How does a small helical protein hold on to a surface that is part oil and part charge? The target here is an HTH cro/C1-type domain-containing protein from Bacillota. One of its helices displays alanines, phenylalanines and a leucine between acidic and basic side chains, and a second patch near the N-terminus mixes aliphatic and polar groups. A partner has to cover the nonpolar surface without stranding charges away from water.

Target sequence: MSTVDKIKDLCISKDITPTELERILGFGKGVIRNWDKVSPTSDKLKRVADYFNVTTDYLLGRSDQSKIVYDEELTEDEKTAVKAFLDTFRKMKKSK

The starting design, an 88-residue minibinder: LSKKDKREINRRIDKKAKERGATSPEEMIEAIFEVGKEYSDEEGKDYLKDGKFLYFLTASAIRRLFPGSNNEKLINYAFLKVIEELRQ

The two are predicted to dock like this:
Amino acid sequence: MSTVDKIKDLCISKDITPTELERILGFGKGVIRNWDKVSPTSDKLKRVADYFNVTTDYLLGRSDQSKIVYDEELTEDEKTAVKAFLDTFRKMKKSK
Amino acid sequence: LSKKDKREINRRIDKKAKERGATSPEEMIEAIFEVGKEYSDEEGKDYLKDGKFLYFLTASAIRRLFPGSNNEKLINYAFLKVIEELRQ
């Protein structure tokens, strides 16, 4: 997945469009959507990451599974809940 | 998904969970997805492939399992895992 594709998915979580994200962050129109062609500055990428509470490594495709800094792991209850959620999603996907 | 629709789905979730005596994370999440599927079928749409609907169900699950906490990071993490699964 490209950085732009990941940002589009994250916009879904906030119920906004990429154009609205650009406006919220004070970016020029089309700036984020053009990141498939023109690499973002580290400052702009960090501002996007901060807005969504993810790491810049996640946005760049360097960490697909976790945004958590080494010392900020999920609790056992949180891991159980996420695992149960994914297991249930997989069951629902297979049955229909 | 309107604010009215979200309140109705949450009401159905609470009712179904109570009727089943859902006490474990797995049981609660099963009730949530069943209500989501029922709602999707009633609307004649495959909402379980809709990212916004999936985010809503994910948030509904996490907030019930961890009440009184700010769960935004956990909700986003769980949602991203679901979306990665959908795109495989």
């Amino acid at each position: 997945m490209s950085t732009v594709d990941k940002i589009k998915d994250l916009c879904i979580s906030k119920d906004i469009t990429p154009t609205e994200l650009e406006r919220i962050l004070g970016f020029g129109k089309g700036v984020i959507r053009n990141w498939d062609k023109v690499s973002p500055t580290s400052d702009k990428l960090k501002r996007v990451a901060d807005y969504f509470n993810v790491t810049t490594d996640y946005l760049l495709g360097r960490s697909d599974q976790s945004k958590i800094v080494y010392d900020e792991e999920l609790t056992e209850d949180e891991k159980t809940a996420v695992k149960a959620f994914l297991d249930t999603f997989r069951k629902m996907k297979k049955s229909k | 998904l309107s604010k009215k629709d979200k309140r109705e789905i949450n009401r159905r979730i609470d009712k179904k969970a109570k009727e089943r005596g859902a006490t474990s994370p797995e049981e609660m999440i099963e009730a949530i997805f069943e209500v989501g599927k029922e709602y999707s079928d009633e609307e004649g749409k495959d909402y379980l492939k809709d990212g916004k609907f999936l985010y809503f169900l994910t948030a509904s699950a996490i907030r019930r399992l961890f009440p009184g906490s700010n769960n935004e990071k956990l909700i986003n993490y769980a949602f991203l895992k679901v979306i990665e699964e959908l795109r495989q």

Nothing here is measured: the structures and the effects on binding all come from a computational model. Each mutant is made from, and compared with, the best design so far, called the parent.

## Mutant 1

Should K52N/Y77L be predicted to bind worse than the parent?

Yes, worse. In the parent, binder K52 lies against target I12, and binder Y77 against target L74 and V82. Both replacements are shorter and may cover less surface, but the model cannot place the mutant reliably, and neither mutation can be blamed alone.

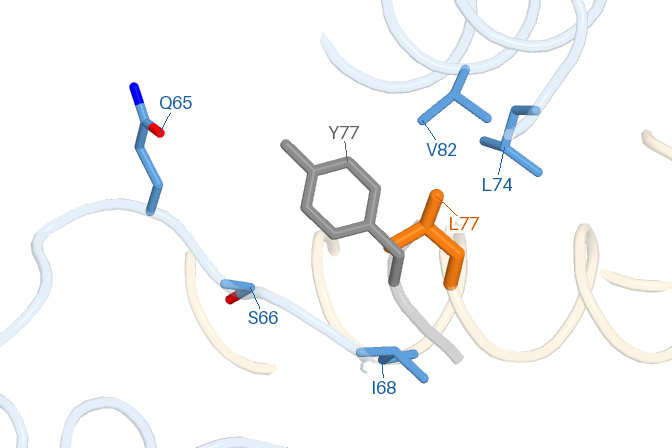
Y77L, with the old side chain gray, the new one orange, and target Q65, S66, I68, L74 and V82 blue. Here and below, any dashes link polar atoms that lie close in one sampled model; only those that persist from model to model count as bonds in the text.

## Mutant 2

Is E72A/L74S/E84L worth pursuing?

No, it is predicted to bind worse. The binder gives up the E72 carboxylate that pairs with target K14 and the leucine that rests on target E78, while its E84 only grazes target Y58 and D64. No dependable complex emerges to show which change matters.

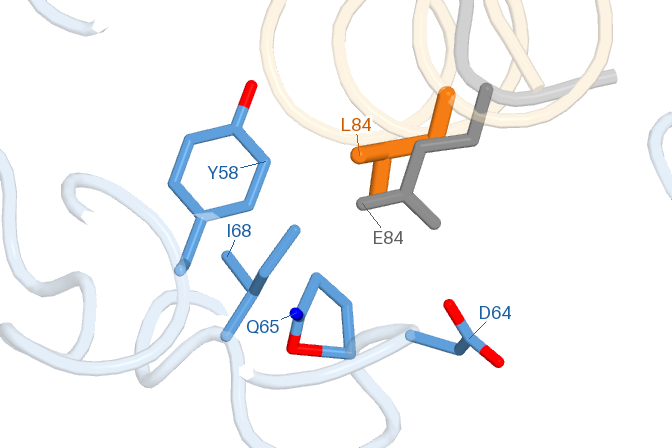
E84L beside target Y58, D64, Q65 and I68.

## Mutant 3

Does K37Q/N76Y tighten or loosen the modelled complex?

Neither, so the parent stays. Binder Q37 keeps target K96 but loses M92. At binder position 76, where asparagine just brushes target S13, tyrosine meets target L10, S13 and Y70 and hydrogen-bonds to the backbone of F52. The gain and loss may cancel, or both may be small.

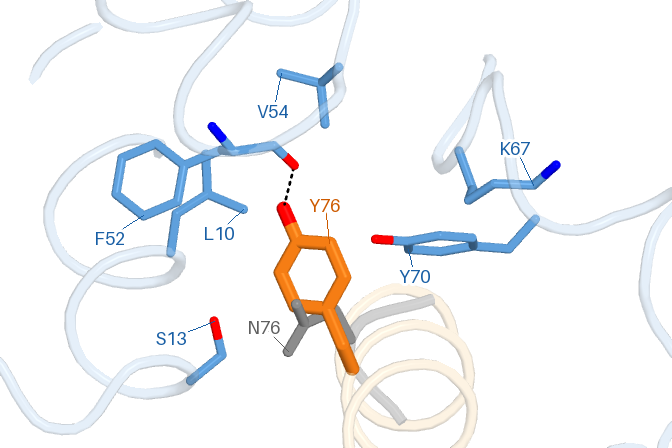
N76Y among target L10, S13, F52 and Y70.

## Mutant 4

Would one expect E26Y/L74E to bind less well than the parent?

Yes, it is predicted to bind less well, and the binder's placement becomes uncertain. In the parent, binder E26 touches target A84 and binder L74 touches target E78. A new glutamate facing that acid could be repelled, although the bulky tyrosine may also contribute.

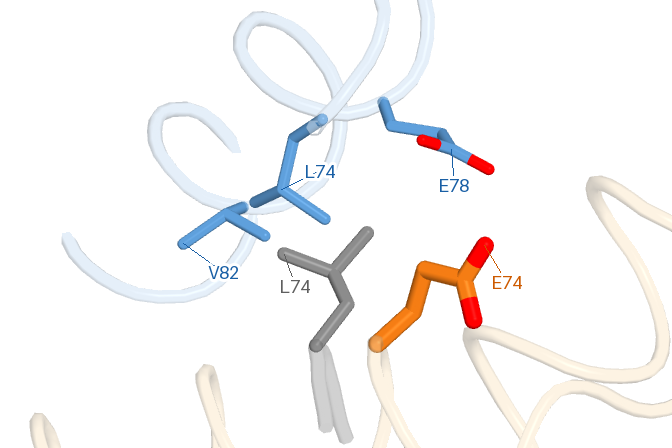
L74E near target L74, E78 and V82.

## Mutant 5

Should I29K bind worse than the parent in the model?

Yes, it should. Binder I29, on helix 2, nestles against target A84, F85 and T88, and with lysine there the model finds no convincing arrangement. The likely cost is pulling a charged group out of water onto a largely nonpolar patch.

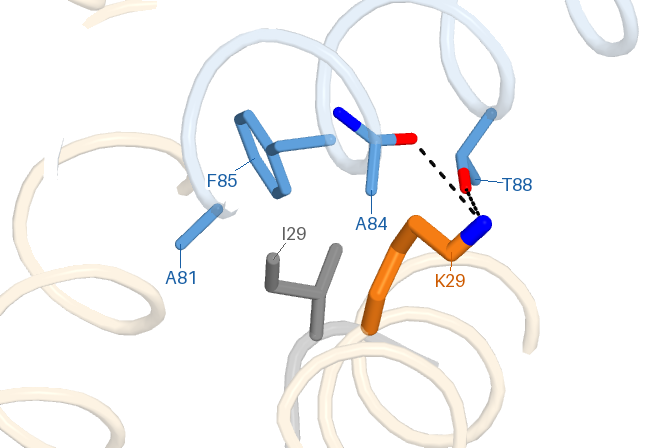
I29K facing target A81, A84, F85 and T88.

## Mutant 6

Is Q88N worth taking further?

Not for binding, which is predicted to be unchanged. The binder's last residue makes no lasting contact with the target as either amide. Elsewhere binder K37 comes near the like charge of target K96, at no evident cost. The starting design is still the parent.

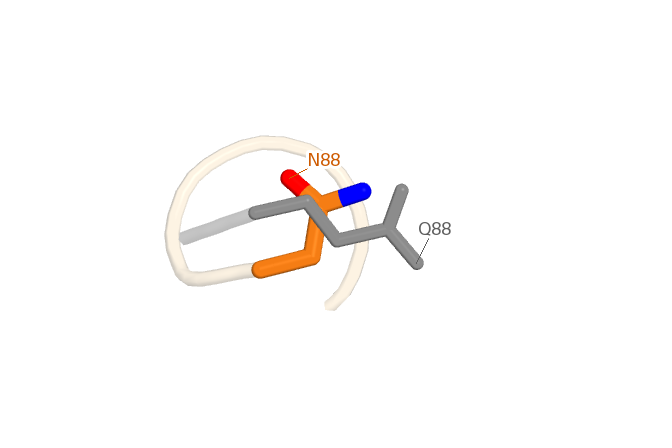
Q88N, with no target residue near enough to draw.

## Mutant 7

In the model, does G51A/K73Q/E85D tighten or loosen the complex?

It tightens the modelled complex, and this mutant becomes the parent. On binder helix 4, Q73 reaches target Y70, where lysine had no stable partner. Binder D85 keeps the glutamate's contacts: packing with target F89 and R90, salt bridges to R90 and K93, and a backbone hydrogen bond to K93. It also picks up target L86, which binder K81 releases. Binder A51, like the glycine, hardly reaches target I12, though alanine may steady helix 3. The credit cannot be divided among the three.

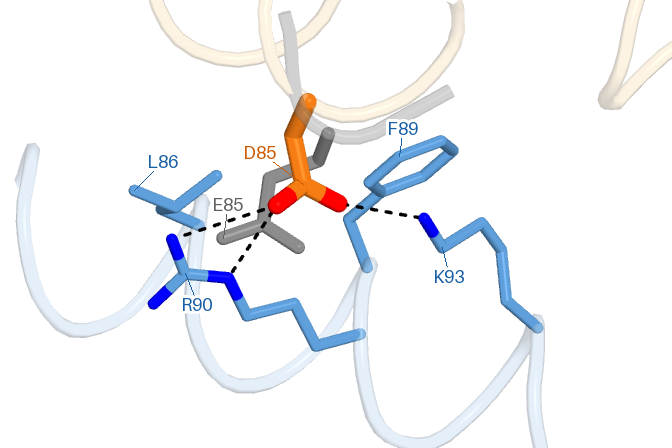
E85D with target L86, F89, R90 and K93.

## Mutant 8

Would I29Y/Y77R/V82I be expected to bind less well than the parent?

No, comparable binding is predicted, and the parent is retained. Binder Y29 keeps the isoleucine's partners and adds a hydrogen bond to the backbone of target A81. Binder R77 exchanges a hydrogen bond with target D71 for a salt bridge but loses target L74, and binder I82 adds target L86. Contacts elsewhere come and go, suggesting a rearranged fit of similar quality.

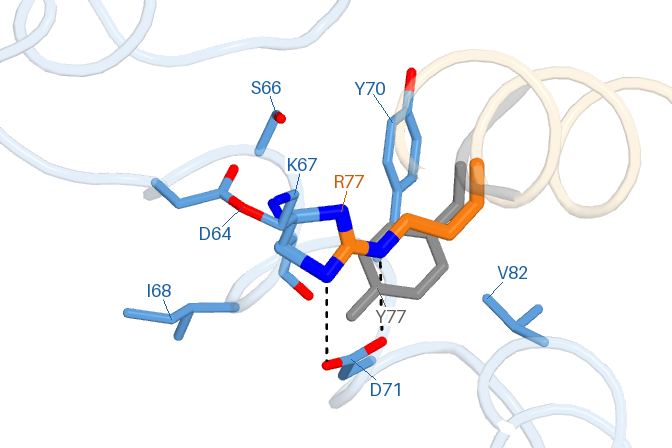
Y77R near target I68, Y70, D71 and V82.

## Mutant 9

Is I29A predicted to bind worse than the parent?

No, about the same, and it is not carried forward. Alanine still touches target F85 and T88 but loses A84, while binder P25 settles against target A81. Set beside I29K, this suggests that size matters less here than avoiding a long, charged side chain.

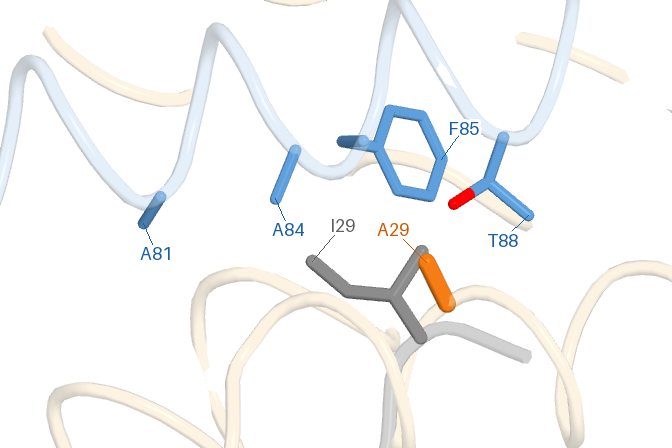
I29A facing target A81, A84, F85 and T88.

## Mutant 10

Does E30D merit keeping?

Not for binding, as the prediction stays level. Either acid at this helix 2 position only skims target T88, so shortening it probably sacrifices little. A new contact between binder L48 and target M92 brings no clear benefit.

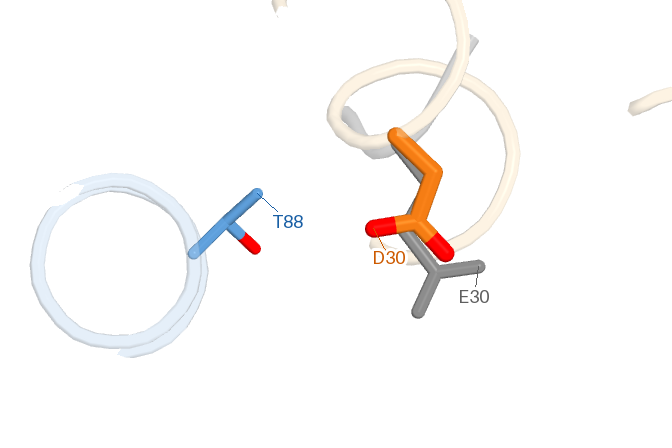
E30D beside target T88.

## Mutant 11

Is the computed complex tighter or looser with L48E/K52R?

It is looser. Binder R52 lies on target I12 just as lysine does. Binder loop residue 48 moves from the fringe of target F89 and M92 to the fringe of K93 and K96, without forming a salt bridge. Binder F33, K37 and L54 lose target T88, M92 and F89 respectively, although other contacts appear. The leucine may support this nonpolar cluster, but its effect is not isolated.

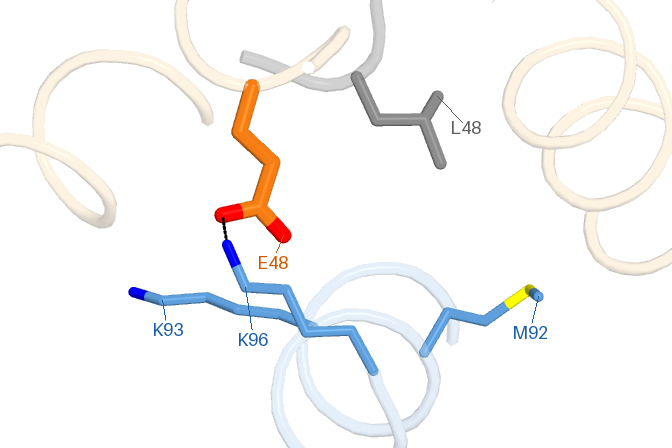
L48E near target M92, K93 and K96.

## Mutant 12

Would L86F be expected to bind less well than the parent?

Yes, its predicted binding is poorer. Leucine and phenylalanine at this helix 4 position both lean on target F89, so the contacts do not explain the difference.

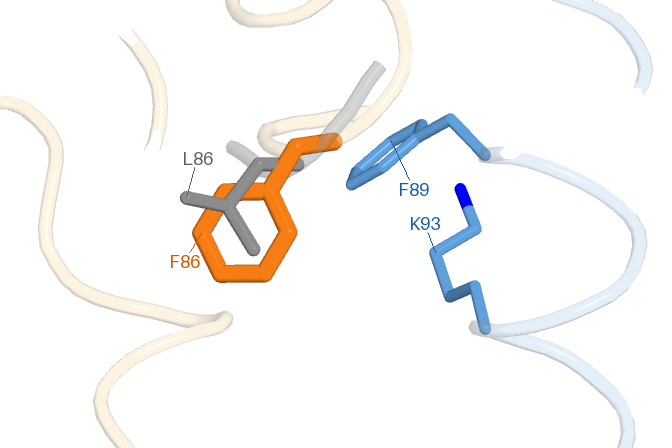
L86F with target F89 and K93.

## Mutant 13

Should I83M/E84D come out worse than the parent in predicted binding?

No, it comes out better and becomes the parent. Binder M83 keeps the isoleucine's contact with target D9. Binder D84 loses the glutamate's hydrogen bond to target Y58 and sits near the like charge of target D64, which looks unfavorable. However, binder R87 gains packing and a salt bridge with target D5, so the pair's benefit may be indirect.

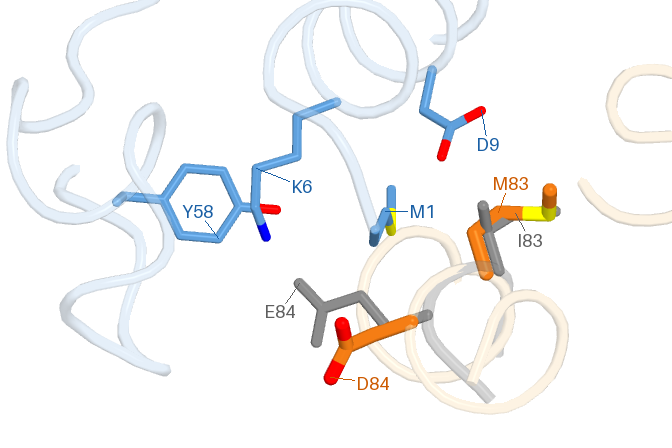
I83M/E84D with target M1, K6, D9 and Y58.

## Mutant 14

Is N76L worth pursuing?

Yes, it is predicted to bind better and is carried forward. This helix 4 position switches from target S13 to target L10, and farther away binder F33 gains target M92. Leucine against leucine plausibly buries nonpolar surface without the cost of stripping water from an amide.

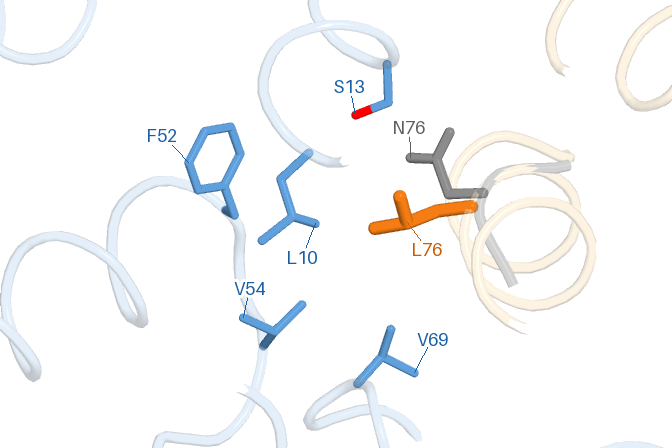
N76L among target L10, S13, F52, V54 and V69.

## Mutant 15

Does L76Y tighten or loosen the modelled complex?

It loosens it, so leucine stays. Tyrosine keeps target L10, adds S13 and V54, and hydrogen-bonds to the backbone of target F52, but binder K52 loses target I12. The large ring may gain its contacts at the expense of the surrounding fit. That would agree with mutant 3, where a pair including this tyrosine brings no improvement.

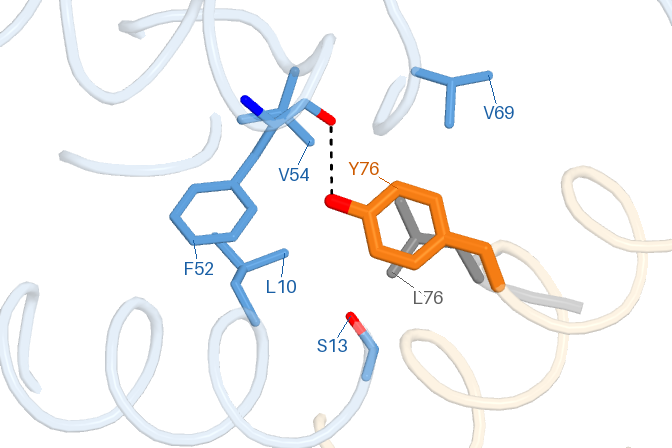
L76Y among target L10, S13, F52, V54 and V69.

## Mutant 16

Would Y77L alone be expected to bind less well than the parent?

No, better binding is predicted, making this the new parent. Leucine keeps target I68 and L74 and trades target V82 for E72. Binder K81 now covers target V82, and binder V82 gains target L86, so the smaller side chain may let helix 4 seat more snugly. This casts suspicion on K52N in mutant 1, although the parent has changed since then.

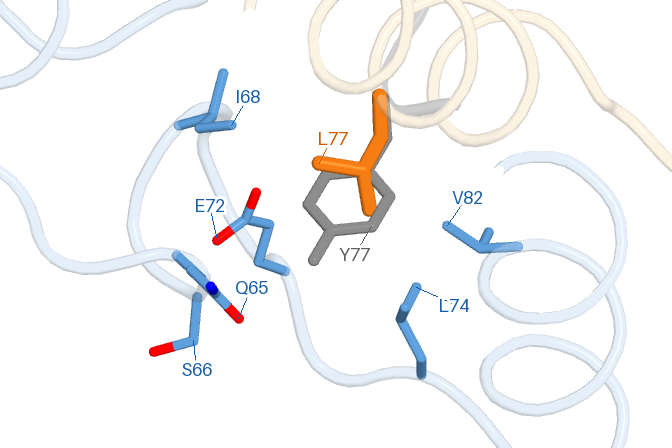
Y77L near target I68, E72, L74 and V82.

## Mutant 17

Should V82Y be predicted to bind worse than the parent?

Yes, far worse. Binder V82 fits among target F85, L86 and F89, and tyrosine retains only F89. Binder L77 also loses target I68, and binder D85 loses target L86, despite gains elsewhere. The ring is probably too large for a space that appears to tolerate isoleucine in mutant 8.

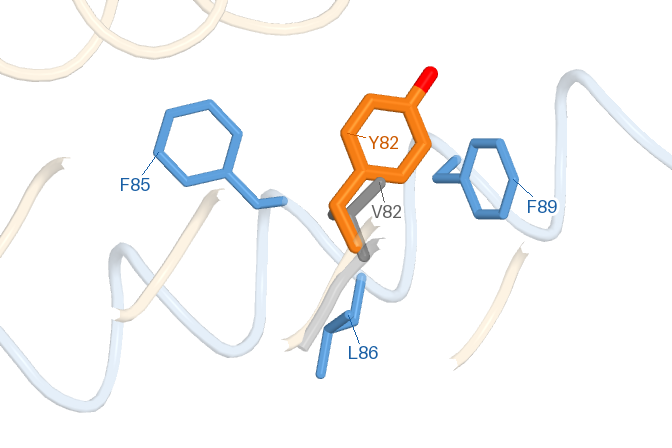
V82Y against target F85, L86 and F89.

## Mutant 18

Is F79Y/L80I/K81L worth taking forward?

Yes, predicted binding improves, and it replaces the parent. Binder Y79 stays on target D9, adds a hydrogen bond to its backbone, and trades target I12 for S13. Binder I80 keeps target Y58 and swaps L10 for K67, while binder L81 moves from target V82 to K67. Nearby, binder A51 meets target I12, binder K52 pairs with target D15, and binder Q73 bonds to the backbone of target N53. Binder L76 and L77 lose target L10 and L74 respectively. The new polar links may outweigh those losses, but no single mutation can claim the gain.

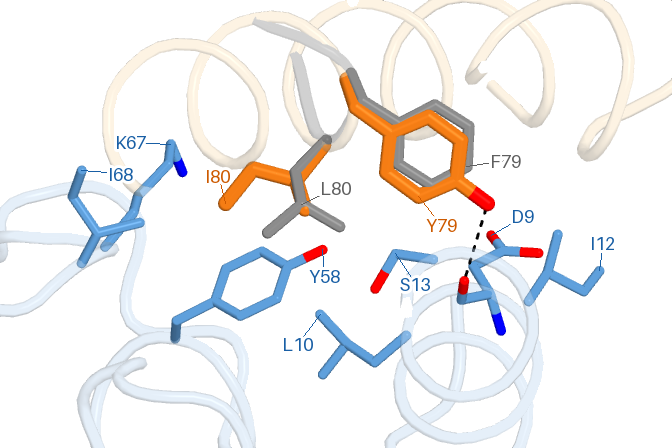
F79Y/L80I with target D9, L10, I12, S13, Y58 and K67.

## Mutant 19

In the model, does E34A/A51D/V82P tighten or loosen the complex?

It loosens the modelled complex greatly, leaving no trustworthy bound structure, and the parent stands. Binder E34 is only on the margin of target M92. A51D, however, puts a charge where alanine meets target I12, and V82P puts a helix-breaking residue where valine meets target F85, L86 and F89. Both are plausible causes, though untested separately.

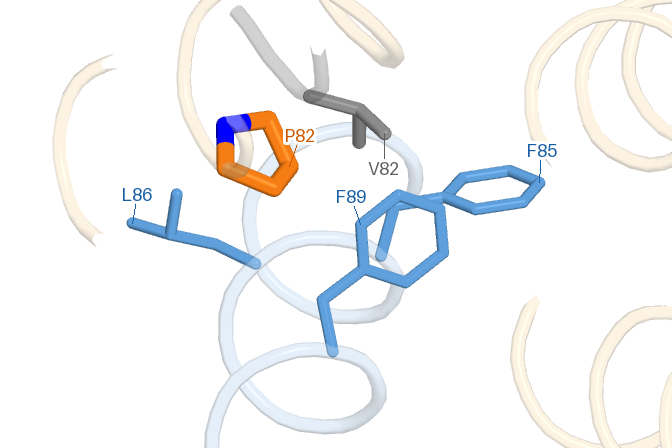
V82P against target F85, L86 and F89.

## What the predictions favor

The best design is mutant 18, which has a confidently modelled interface and is predicted to bind far better than the start. It carries G51A/K73Q/N76L/Y77L/F79Y/L80I/K81L/I83M/E84D/E85D.

Final sequence: LSKKDKREINRRIDKKAKERGATSPEEMIEAIFEVGKEYSDEEGKDYLKDAKFLYFLTASAIRRLFPGSNNEQLILLAYILVMDDLRQ

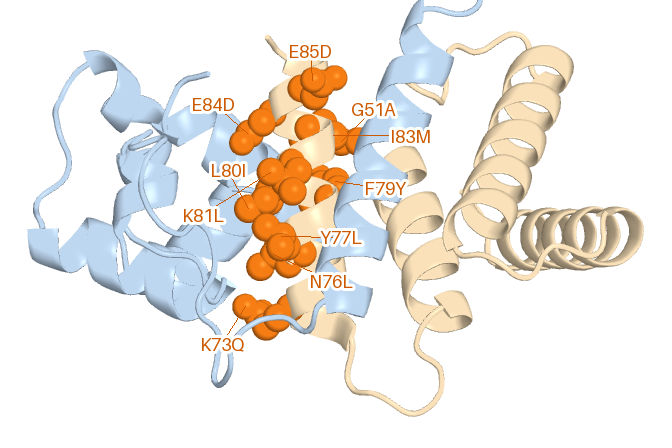
The whole final complex, with the target pale blue, the binder pale orange, and side chains that differ from the start as orange spheres.

The predictions favor a largely nonpolar cover for target F85 and F89, supplied by binder I29, F33, L54, T58, A61, V82 and L86. Along binder helix 4 they prefer modest aliphatic side chains: valine, or perhaps isoleucine, at 82, and leucine at 76, 77 and 86. At each of these, the aromatic alternative fares worse in a direct comparison. Binder position 29 is more forgiving of size.

Around that core they favor matched polar groups. Binder D85 pairs with target R90 and K93, binder K52 with target D15, and binder R87 with target D9, while binder Q73 and Y79 hydrogen-bond to the target backbone. Support for these comes from modelled contacts and combined mutations, so their individual worth is less certain.

The predictions argue against lysine at binder position 29 and, more tentatively, against acids at 48, 51 and 74 or proline within helix 4. Their strongest warning from a single mutation is against a large ring at binder position 82.